A tryptophan in a surface loop, with an aspartate beside it, marks the site a nanobody addresses on this bacterial acyl carrier protein. Every structure and outcome here comes from computation, and none has been measured in the laboratory.

Target sequence: MQDFPIEELYRIMSEVFMQYDFAFRPDMGAKDVPGWDSLNHSVLMMDIGNATGVDLSPEETAKLPSIGALHALILERMAQLG

Starting nanobody: QVQLQESGGGLVQAGGSLRLSCAASGSISGAVRLGWYRQAPGKQRELVAAIIIGGILEYANSVKGRFTISRDNAANTVYLQMNSLKPEDTAVYYCNVLIAPSLWDSSDYWGQGTQVTVSS

Here is the predicted structure of the unmutated complex.
């Protein structure tokens, strides 16, 4: 079982969006998080890839409904790397 | 557009129970958040309970152990079981559904509310 808790995703997000004291929630979308624009979305996908080995398309992941859905997709893709 | 209709409110004595229902006009199975909020006179609307995508449940500290949120996807209905009611639970209770087709596009839907009054 690979260990990528949602708090690890939050930590990556805080670095990308420069939001170091922001309370992320799983039901948030991009409009809820300052700094989450299309450029930083692409950076976020790259940084998640570097941390997990999972290949995430910025275009496809933009269609996800929330941070929680993004986290669930990361876990699903990590399980497939096995 | 999703329309929400609350029911089950009313007058109840302290220590009693009520079950609120929220019927949705469309599917709620993909909603990011299904929730109950309440607003007492002169106060801000506050979260009471929510089901968040991924099966996460949240409760306000003031209702933990007394209230239970649940859903019936086949009926497109969200419930709030309210036990051990106190006068401070008196409020209008609103059903809320958050639907997000994408990270940049979301819509909140709200019911008209149902009054809950708890007498001492």
């Amino acid at each position: 079982m690979q260990d990528f808790p949602i708090e690890e995703l939050y930590r990556i997000m805080s670095e990308v969006f420069m939001q170091y004291d922001f309370a992320f929630r799983p039901d948030m979308g991009a409009k809820d998080v300052p700094g989450w624009d299309s450029l930083n979305h692409s950076v976020l996908m790259m940084d998640i890839g570097n941390a997990t080995g999972v290949d995430l398309s910025p275009e496809e992941t933009a269609k996800l409904p929330s941070i929680g859905a993004l986290h669930a997709l990361i876990l699903e893709r990590m399980a497939q790397l096995g | 557009q999703v329309q929400l209709q609350e029911s089950g409110g009313g007058l109840v004595q302290a220590g009693g129970s009520l079950r609120l229902s929220c019927a949705a006009s469309g599917s709620i199975s993909g909603a990011v958040r299904l929730g109950w909020y309440r607003q007492a006179p002169g106060k801000q609307r506050e979260l009471v309970a929510a089901i968040i995508i991924g099966g996460i449940l949240e409760y306000a500290n003031s209702v933990k152990g007394r209230f239970t949120i649940s859903r019936d996807n086949a009926a497109n209905t969200v419930y709030l079981q309210m036990n051990s009611l106190k006068p401070e639970d008196t409020a209008v209770y609103y059903c809320n559904v958050l639907i997000a087709p994408s990270l940049w596009d979301s819509s909140d839907y709200w019911g008209q509310g149902t009054q809950v009054t708890v007498s001492s």

Residues are numbered sequentially along each chain, without an antibody numbering scheme. The nanobody's CDR3 loop lies against the target's Trp36 and its surroundings, while CDR1 and CDR2 meet the target's Arg25, Pro26 and Asp27. Each candidate makes its swaps in the nanobody, starting from the running best.

## Positions 53 and 102

What does Ile53Leu + Ser102Asp do to the starting design? Computed binding goes up, and both swaps stay.

In CDR2, leucine only grazes the target's Pro65 and Ser66, as isoleucine did. In CDR3, aspartate takes over serine's packing against the target's Lys63. A negative charge near lysine could help, but no salt bridge appears, and neither swap can be credited separately.

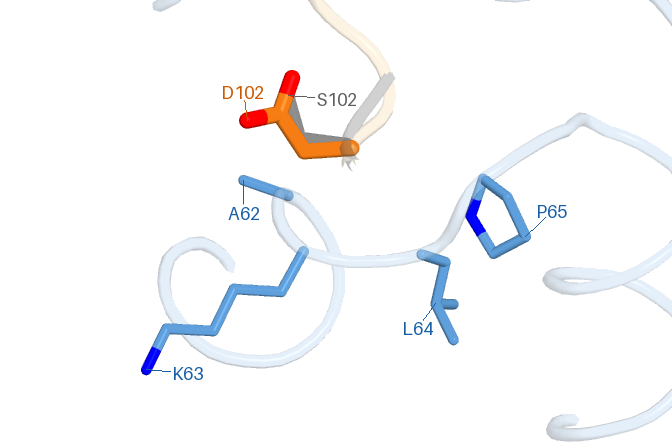
Ser102Asp beside the target's Lys63, with the old side chain gray, the new one orange and target residues blue. The close-ups each come from a single predicted structure, whose polar contacts are dashed; only those that persist from model to model count as bonds in the text.

## Position 105

How does the charge reversal Asp105Arg fare in CDR3? It raises computed binding and joins the running best.

Aspartate brushed the target's Lys31, whereas arginine makes no lasting contact with the target. The contacts leave this gain unexplained.

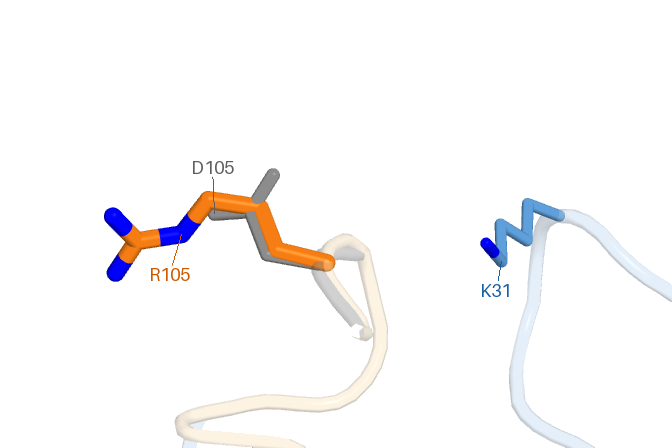
Asp105Arg near the target's Lys31.

## Positions 54 and 101

What comes of Gly54Phe + Pro101Asp? Computed binding goes down, so the pair is dropped.

Glycine in CDR2 made no steady contact, while phenylalanine packs against the target's helical Gly68, Ala69 and Ala72. The binder's Ile56 loses the target's Pro26. In CDR3, aspartate skims the target's Lys63 as proline did. Losing proline's rigidity may loosen the loop, though this pair cannot establish that.

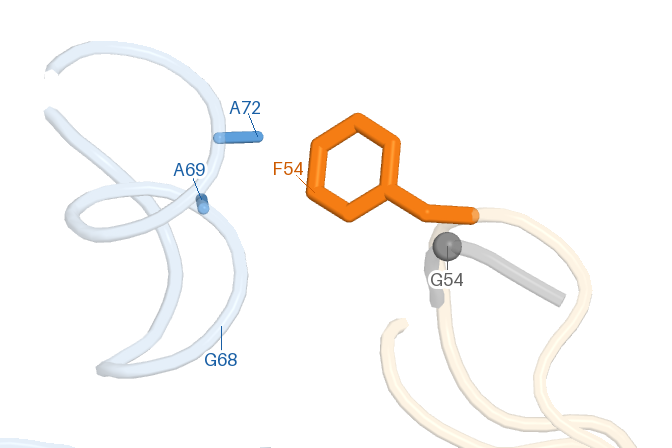
Gly54Phe with the target's Gly68, Ala69 and Ala72.

## Positions 100 and 103

Does Ala100Val + Leu103Tyr suit CDR3? Computed binding falls sharply, and no reliable pose emerges.

In the running best, Ala100 rests on the target's Pro65. Leu103 packs against the target's Trp36, Ala62 and Ser66, and its backbone hydrogen-bonds to the backbones of Ala30, Ala62 and Leu64. Both replacements are larger, and either might crowd this close fit.

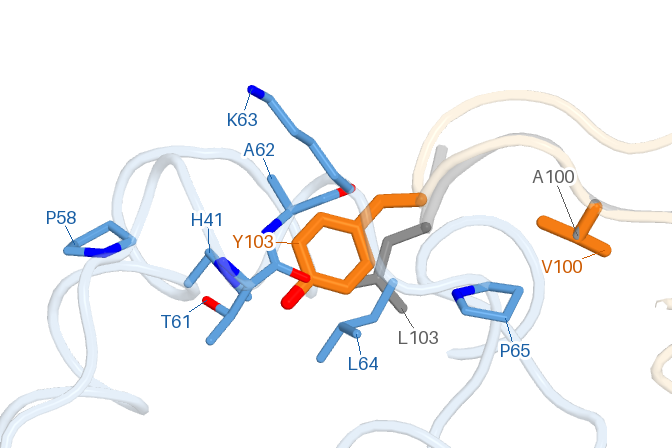
Ala100Val + Leu103Tyr overlaid on the earlier pose, near the target's Ala62, Leu64 and Pro65.

## Positions 54 and 56

What happens with Gly54Phe + Ile56Glu, both in CDR2? Up goes computed binding, making this the running best.

Phe54 again covers the target's Gly68, Ala69 and Ala72, whose minimal side chains leave room for a flat ring. Glu56 gives up isoleucine's contact with the target's Pro26 and finds no substitute. Elsewhere, the binder's Leu103 gains packing on Leu64, and its Arg33 loses packing on Asp27 but keeps their salt bridge.

The ring is a plausible contributor, though it is never tested alone. Since it appears with opposite outcomes, its partner swap evidently matters.

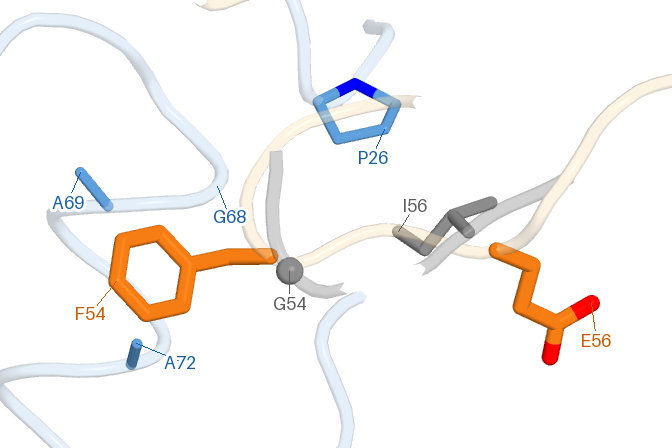
Gly54Phe + Ile56Glu with the target's Pro26, Gly68, Ala69 and Ala72.

## Position 103

How does Leu103Arg fare by itself? Computed binding drops steeply, with no dependable placement of the nanobody.

Leucine fitted among the target's Trp36, Ala62, Leu64 and Ser66. Arginine is longer, and its charge is costly to shield from water. It probably cannot occupy that space while preserving the loop's backbone hydrogen bonds.

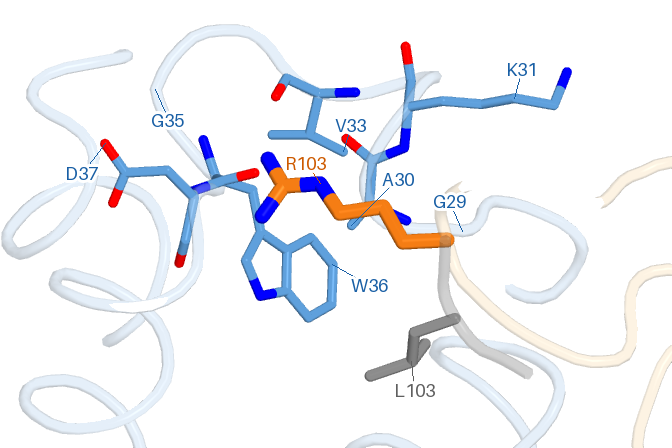
Leu103Arg superimposed on the earlier pose, near the target's Ala30, Trp36 and Asp37.

## Position 32

What does one extra carbon, Val32Leu, do in CDR1? It sends computed binding far down.

Valine touched the target's Asp27, Pro65 and Ser66, spanning two loops. Leucine loses Pro65, and the salt bridge from the binder's Glu58 to the target's Arg25 also disappears. The longer side chain may shift the nanobody on the target, so even a conservative swap can have distant effects.

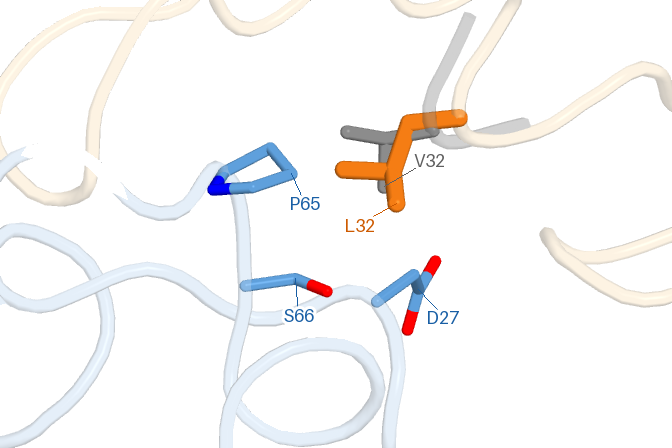
Val32Leu among the target's Asp27, Pro65 and Ser66.

## Positions 54 and 100

Where does Phe54Arg + Ala100Val lead? To much lower computed binding and an uncertain pose.

Arginine puts a charge where the ring covered the target's nonpolar Gly68, Ala69 and Ala72. Valine adds bulk where alanine met the target's Pro65. Ala100Val has now featured in two large drops, which casts suspicion on it without isolating it.

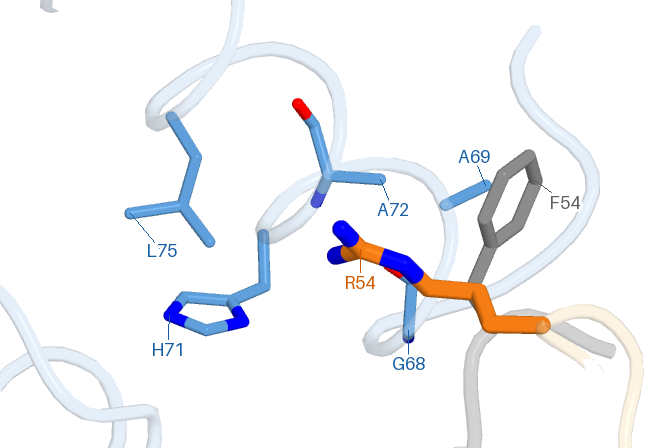
Phe54Arg laid over the earlier pose, beside the target's Gly68, Ala69 and Ala72.

## Positions 98 and 104

How does CDR3 respond to Leu98Tyr + Trp104Glu? Computed binding plunges, and the complex has no convincing arrangement.

Leu98 only brushed the target's Asp27, but Trp104 spread across the target's Ala30, Trp36, Asp37, Ser38, His41 and Ala62. Glutamate offers far less surface and would bring a negative charge near Asp37. That seems the likelier cause, although tyrosine may contribute.

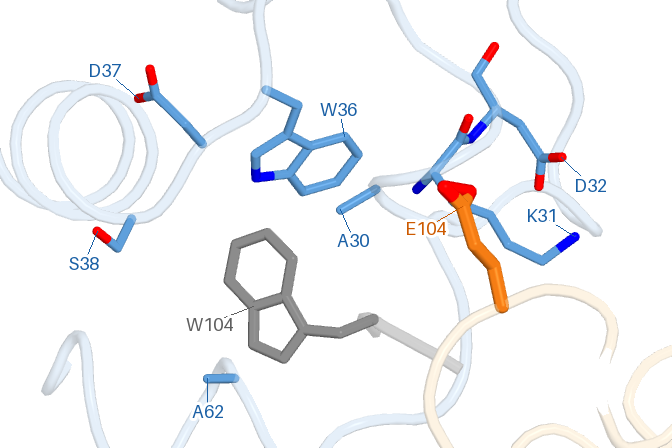
Trp104Glu placed on the earlier pose, near the target's Trp36, Asp37 and Ser38.

## Positions 103 and 104

What if both residues stay hydrophobic, as in Leu103Met + Trp104Ile? Computed binding goes down heavily, leaving no trustworthy pose.

The original pair both pressed against the target's Trp36 and Ala62. Methionine is more flexible than leucine, and isoleucine lacks tryptophan's broad face. This patch appears to need shape as well as nonpolar character.

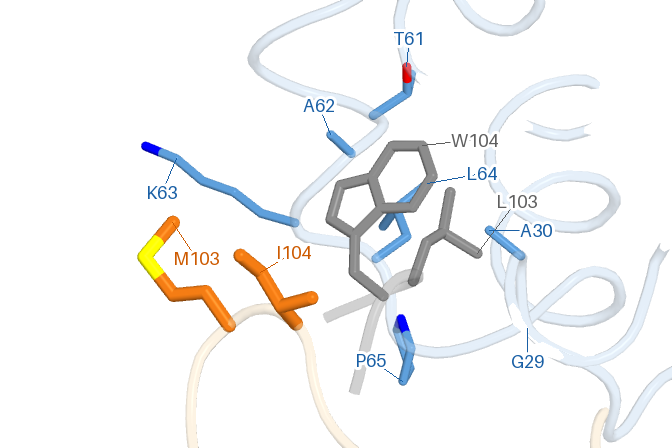
Leu103Met + Trp104Ile overlaid on the earlier pose, near the target's Ala30, Ala62 and Leu64.

## Positions 58 and 102

What is the effect of Glu58Asp + Asp102Trp? A large fall in computed binding follows, with the pose unresolved.

Glu58 in CDR2 formed a salt bridge with the target's Arg25, which the shorter aspartate may struggle to reach. Tryptophan puts a bulky ring where Asp102 lay against the target's Lys63. Either could be responsible.

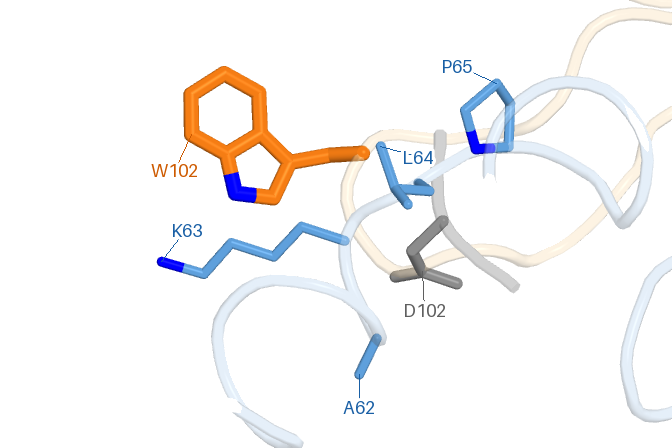
Asp102Trp set onto the earlier pose, beside the target's Ala62, Lys63 and Pro65.

## Positions 33 and 104

How about Arg33His + Trp104Met? Computed binding ends up far lower, and the nanobody finds no clear seat.

Histidine is shorter than arginine and mostly neutral, a poor substitute in CDR1's salt bridge to the target's Asp27. Methionine would cover less of the surface around the target's Trp36 and His41. Two separate anchors are probably weakened together.

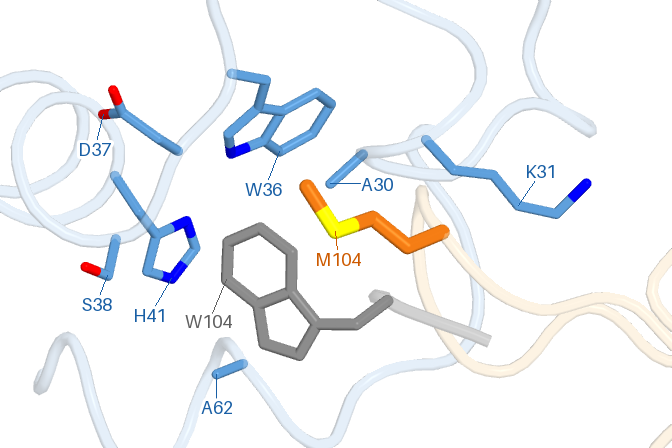
Trp104Met superimposed on the earlier pose, among the target's Trp36, Asp37 and His41.

## Position 52

What does Ile52Arg bring to CDR2? Computed binding declines.

Isoleucine packed against the target's Pro26 and Asp27. Arginine keeps only Pro26 and forms no salt bridge with the nearby acid. The binder's Val32, Phe54 and Leu103 also lose the target's Ser66, Gly68 and Leu64, respectively, suggesting that compact isoleucine helps seat the whole interface.

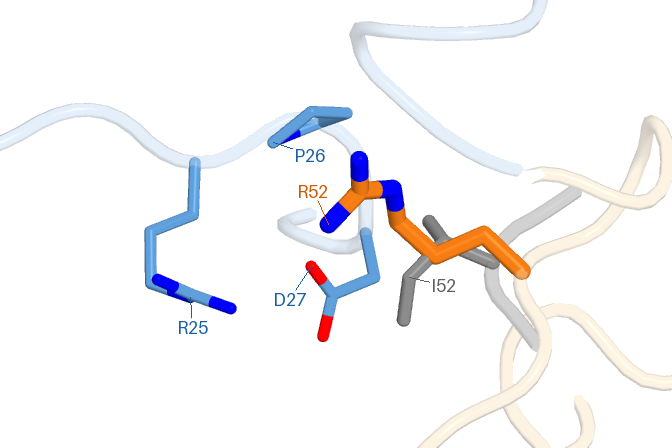
Ile52Arg next to the target's Arg25, Pro26 and Asp27.

## Leucine and tryptophan in CDR3

How does Leu103Ile + Trp104Phe compare with the running best? It lowers computed binding.

Isoleucine preserves leucine's backbone hydrogen bonds and packing, and adds the target's Gly29. Phenylalanine still meets the target's Ala30, Asp37, Ser38 and His41 but no longer reaches Trp36 or Ala62. These close analogues retain a pose, and the smaller ring is the more visible shortcoming, though neither swap is isolated.

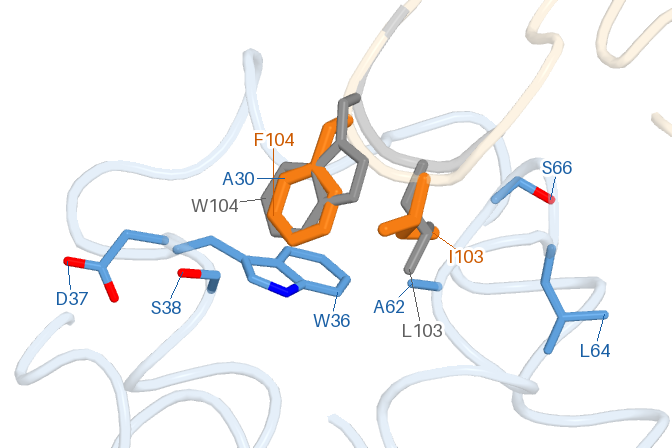
Leu103Ile + Trp104Phe with the target's Ala30, Trp36, Asp37 and Ala62.

## Positions 102 and 106

What follows from Asp102Ser + Ser106Tyr in CDR3? Computed binding sinks a long way, and no pose is well supported.

Asp102 lay against the target's Lys63, and Ser106 hydrogen-bonded to the target's Lys31. Serine at 102 was compatible with a pose in the starting design, so suspicion leans toward tyrosine, which carries its hydroxyl much farther out on a bulky ring.

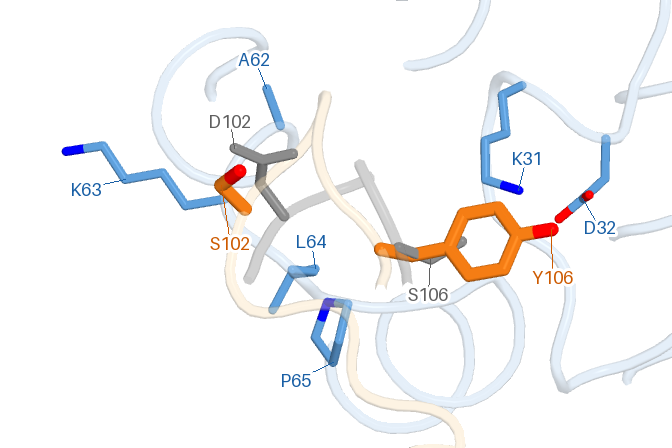
Asp102Ser + Ser106Tyr laid over the earlier pose, near the target's Lys31 and Lys63.

## Positions 58 and 101

Where does Glu58Trp + Pro101Glu leave the design? Computed binding is down by a wide margin.

Tryptophan forfeits the salt bridge to the target's Arg25 and makes no steady contact. Glu101 only skims the target's Lys63, like proline. The binder's Arg33 regains packing on Asp27, but its Phe54, Leu103 and Trp104 lose their packing on Gly68, Ala62 and Ser38, respectively. The missing bridge and a looser CDR3 may both contribute.

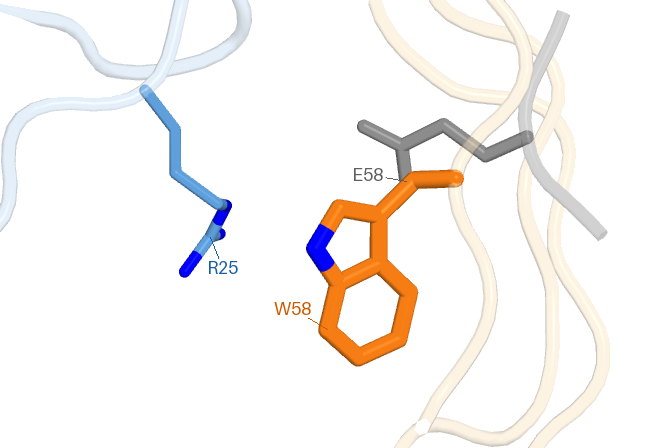
Glu58Trp near the target's Arg25.

## Positions 33 and 106

What do the conservative swaps Arg33Lys + Ser106Thr achieve? Computed binding goes down.

Lysine keeps the salt bridge to the target's Asp27 and packs against it, but its positive charge sits close to the target's Arg25. Threonine keeps the hydrogen bond to the target's Lys31 and adds packing. Repulsion from Arg25 may outweigh the added contacts.

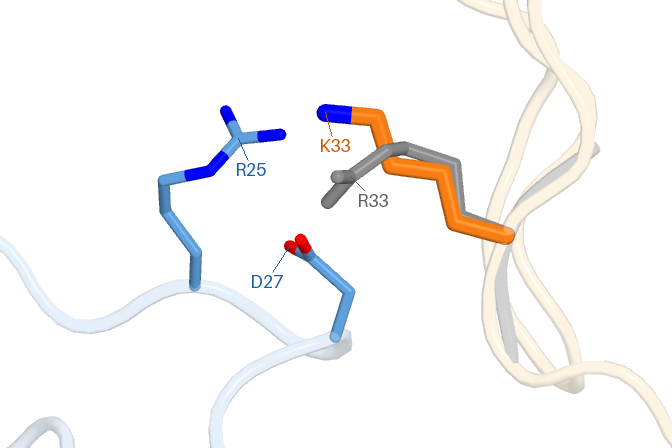
Arg33Lys with the target's Arg25 and Asp27.

## Positions 53 and 103

How do the polar replacements Leu53Asn + Leu103His fare? They cut computed binding severely and leave the pose in doubt.

Leu53 only grazed the target's Pro65 and Gly68, whereas Leu103 was tucked against the target's Trp36 and Leu64. A polar ring in that snug space is the more probable problem, although asparagine is not cleared.

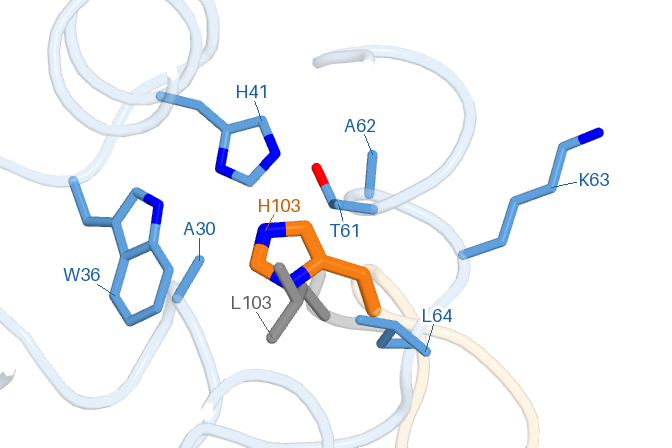
Leu103His placed on the earlier pose, near the target's Trp36, Ala62 and Leu64.

## Alanine and leucine in CDR3

What results from Ala100His + Leu103Val? Computed binding takes a steep fall, with no credible pose.

Histidine needs much more room than alanine did against the target's Pro65, and valine has less reach than leucine toward the target's Trp36. Crowding, a gap or both could unseat the loop.

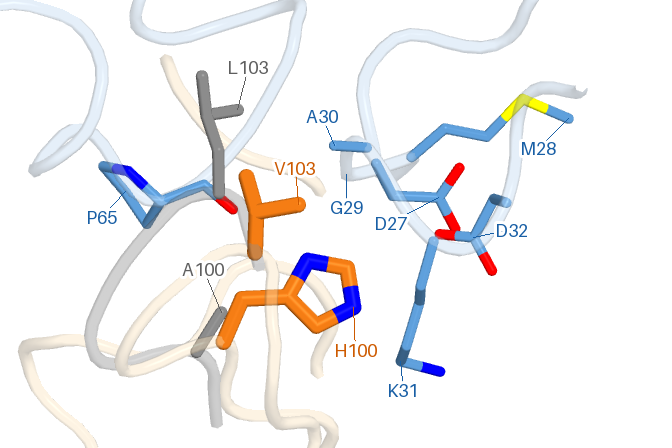
Ala100His + Leu103Val overlaid on the earlier pose, near the target's Asp27, Ala30 and Pro65.

## The resulting nanobody

The best design overall carries Ile53Leu + Gly54Phe + Ile56Glu + Ser102Asp + Asp105Arg. Its computed binding is far above that of the start, and its interface is predicted with confidence.

Final sequence: QVQLQESGGGLVQAGGSLRLSCAASGSISGAVRLGWYRQAPGKQRELVAAIILFGELEYANSVKGRFTISRDNAANTVYLQMNSLKPEDTAVYYCNVLIAPDLWRSSDYWGQGTQVTVSS

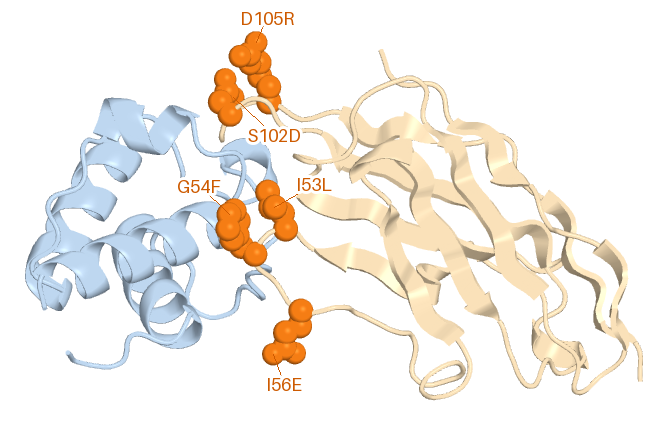
The final complex, with the target pale blue, the binder pale orange and side chains that differ from the start shown as orange spheres.

## What the target asks of a binder

The predictions favor a CDR3 core with leucine at 103, its backbone hydrogen-bonded to the target's Ala30, Ala62 and Leu64, and tryptophan at 104, spread over the target's Trp36, Asp37 and His41. Around that core they favor compact nonpolar residues: the binder's Val32 and Ala100 against Pro65, and its Ile52 against Pro26.

The favored charges pair the binder's Arg33 with Asp27 and its Glu58 with Arg25. At the edges, the best design places Phe54 over the target's Gly68, Ala69 and Ala72, Asp102 beside Lys63, and a small hydroxyl residue, Ser106, against Lys31. Arg105 helps computed binding for reasons the contacts do not reveal.

The predictions discourage arginine at 52 or 103 and leucine at 32, each tested alone. Less certainly, because the swaps came in pairs, they also discourage enlarging Ala100, replacing Pro101 with an acid, shrinking Trp104 or altering either salt bridge.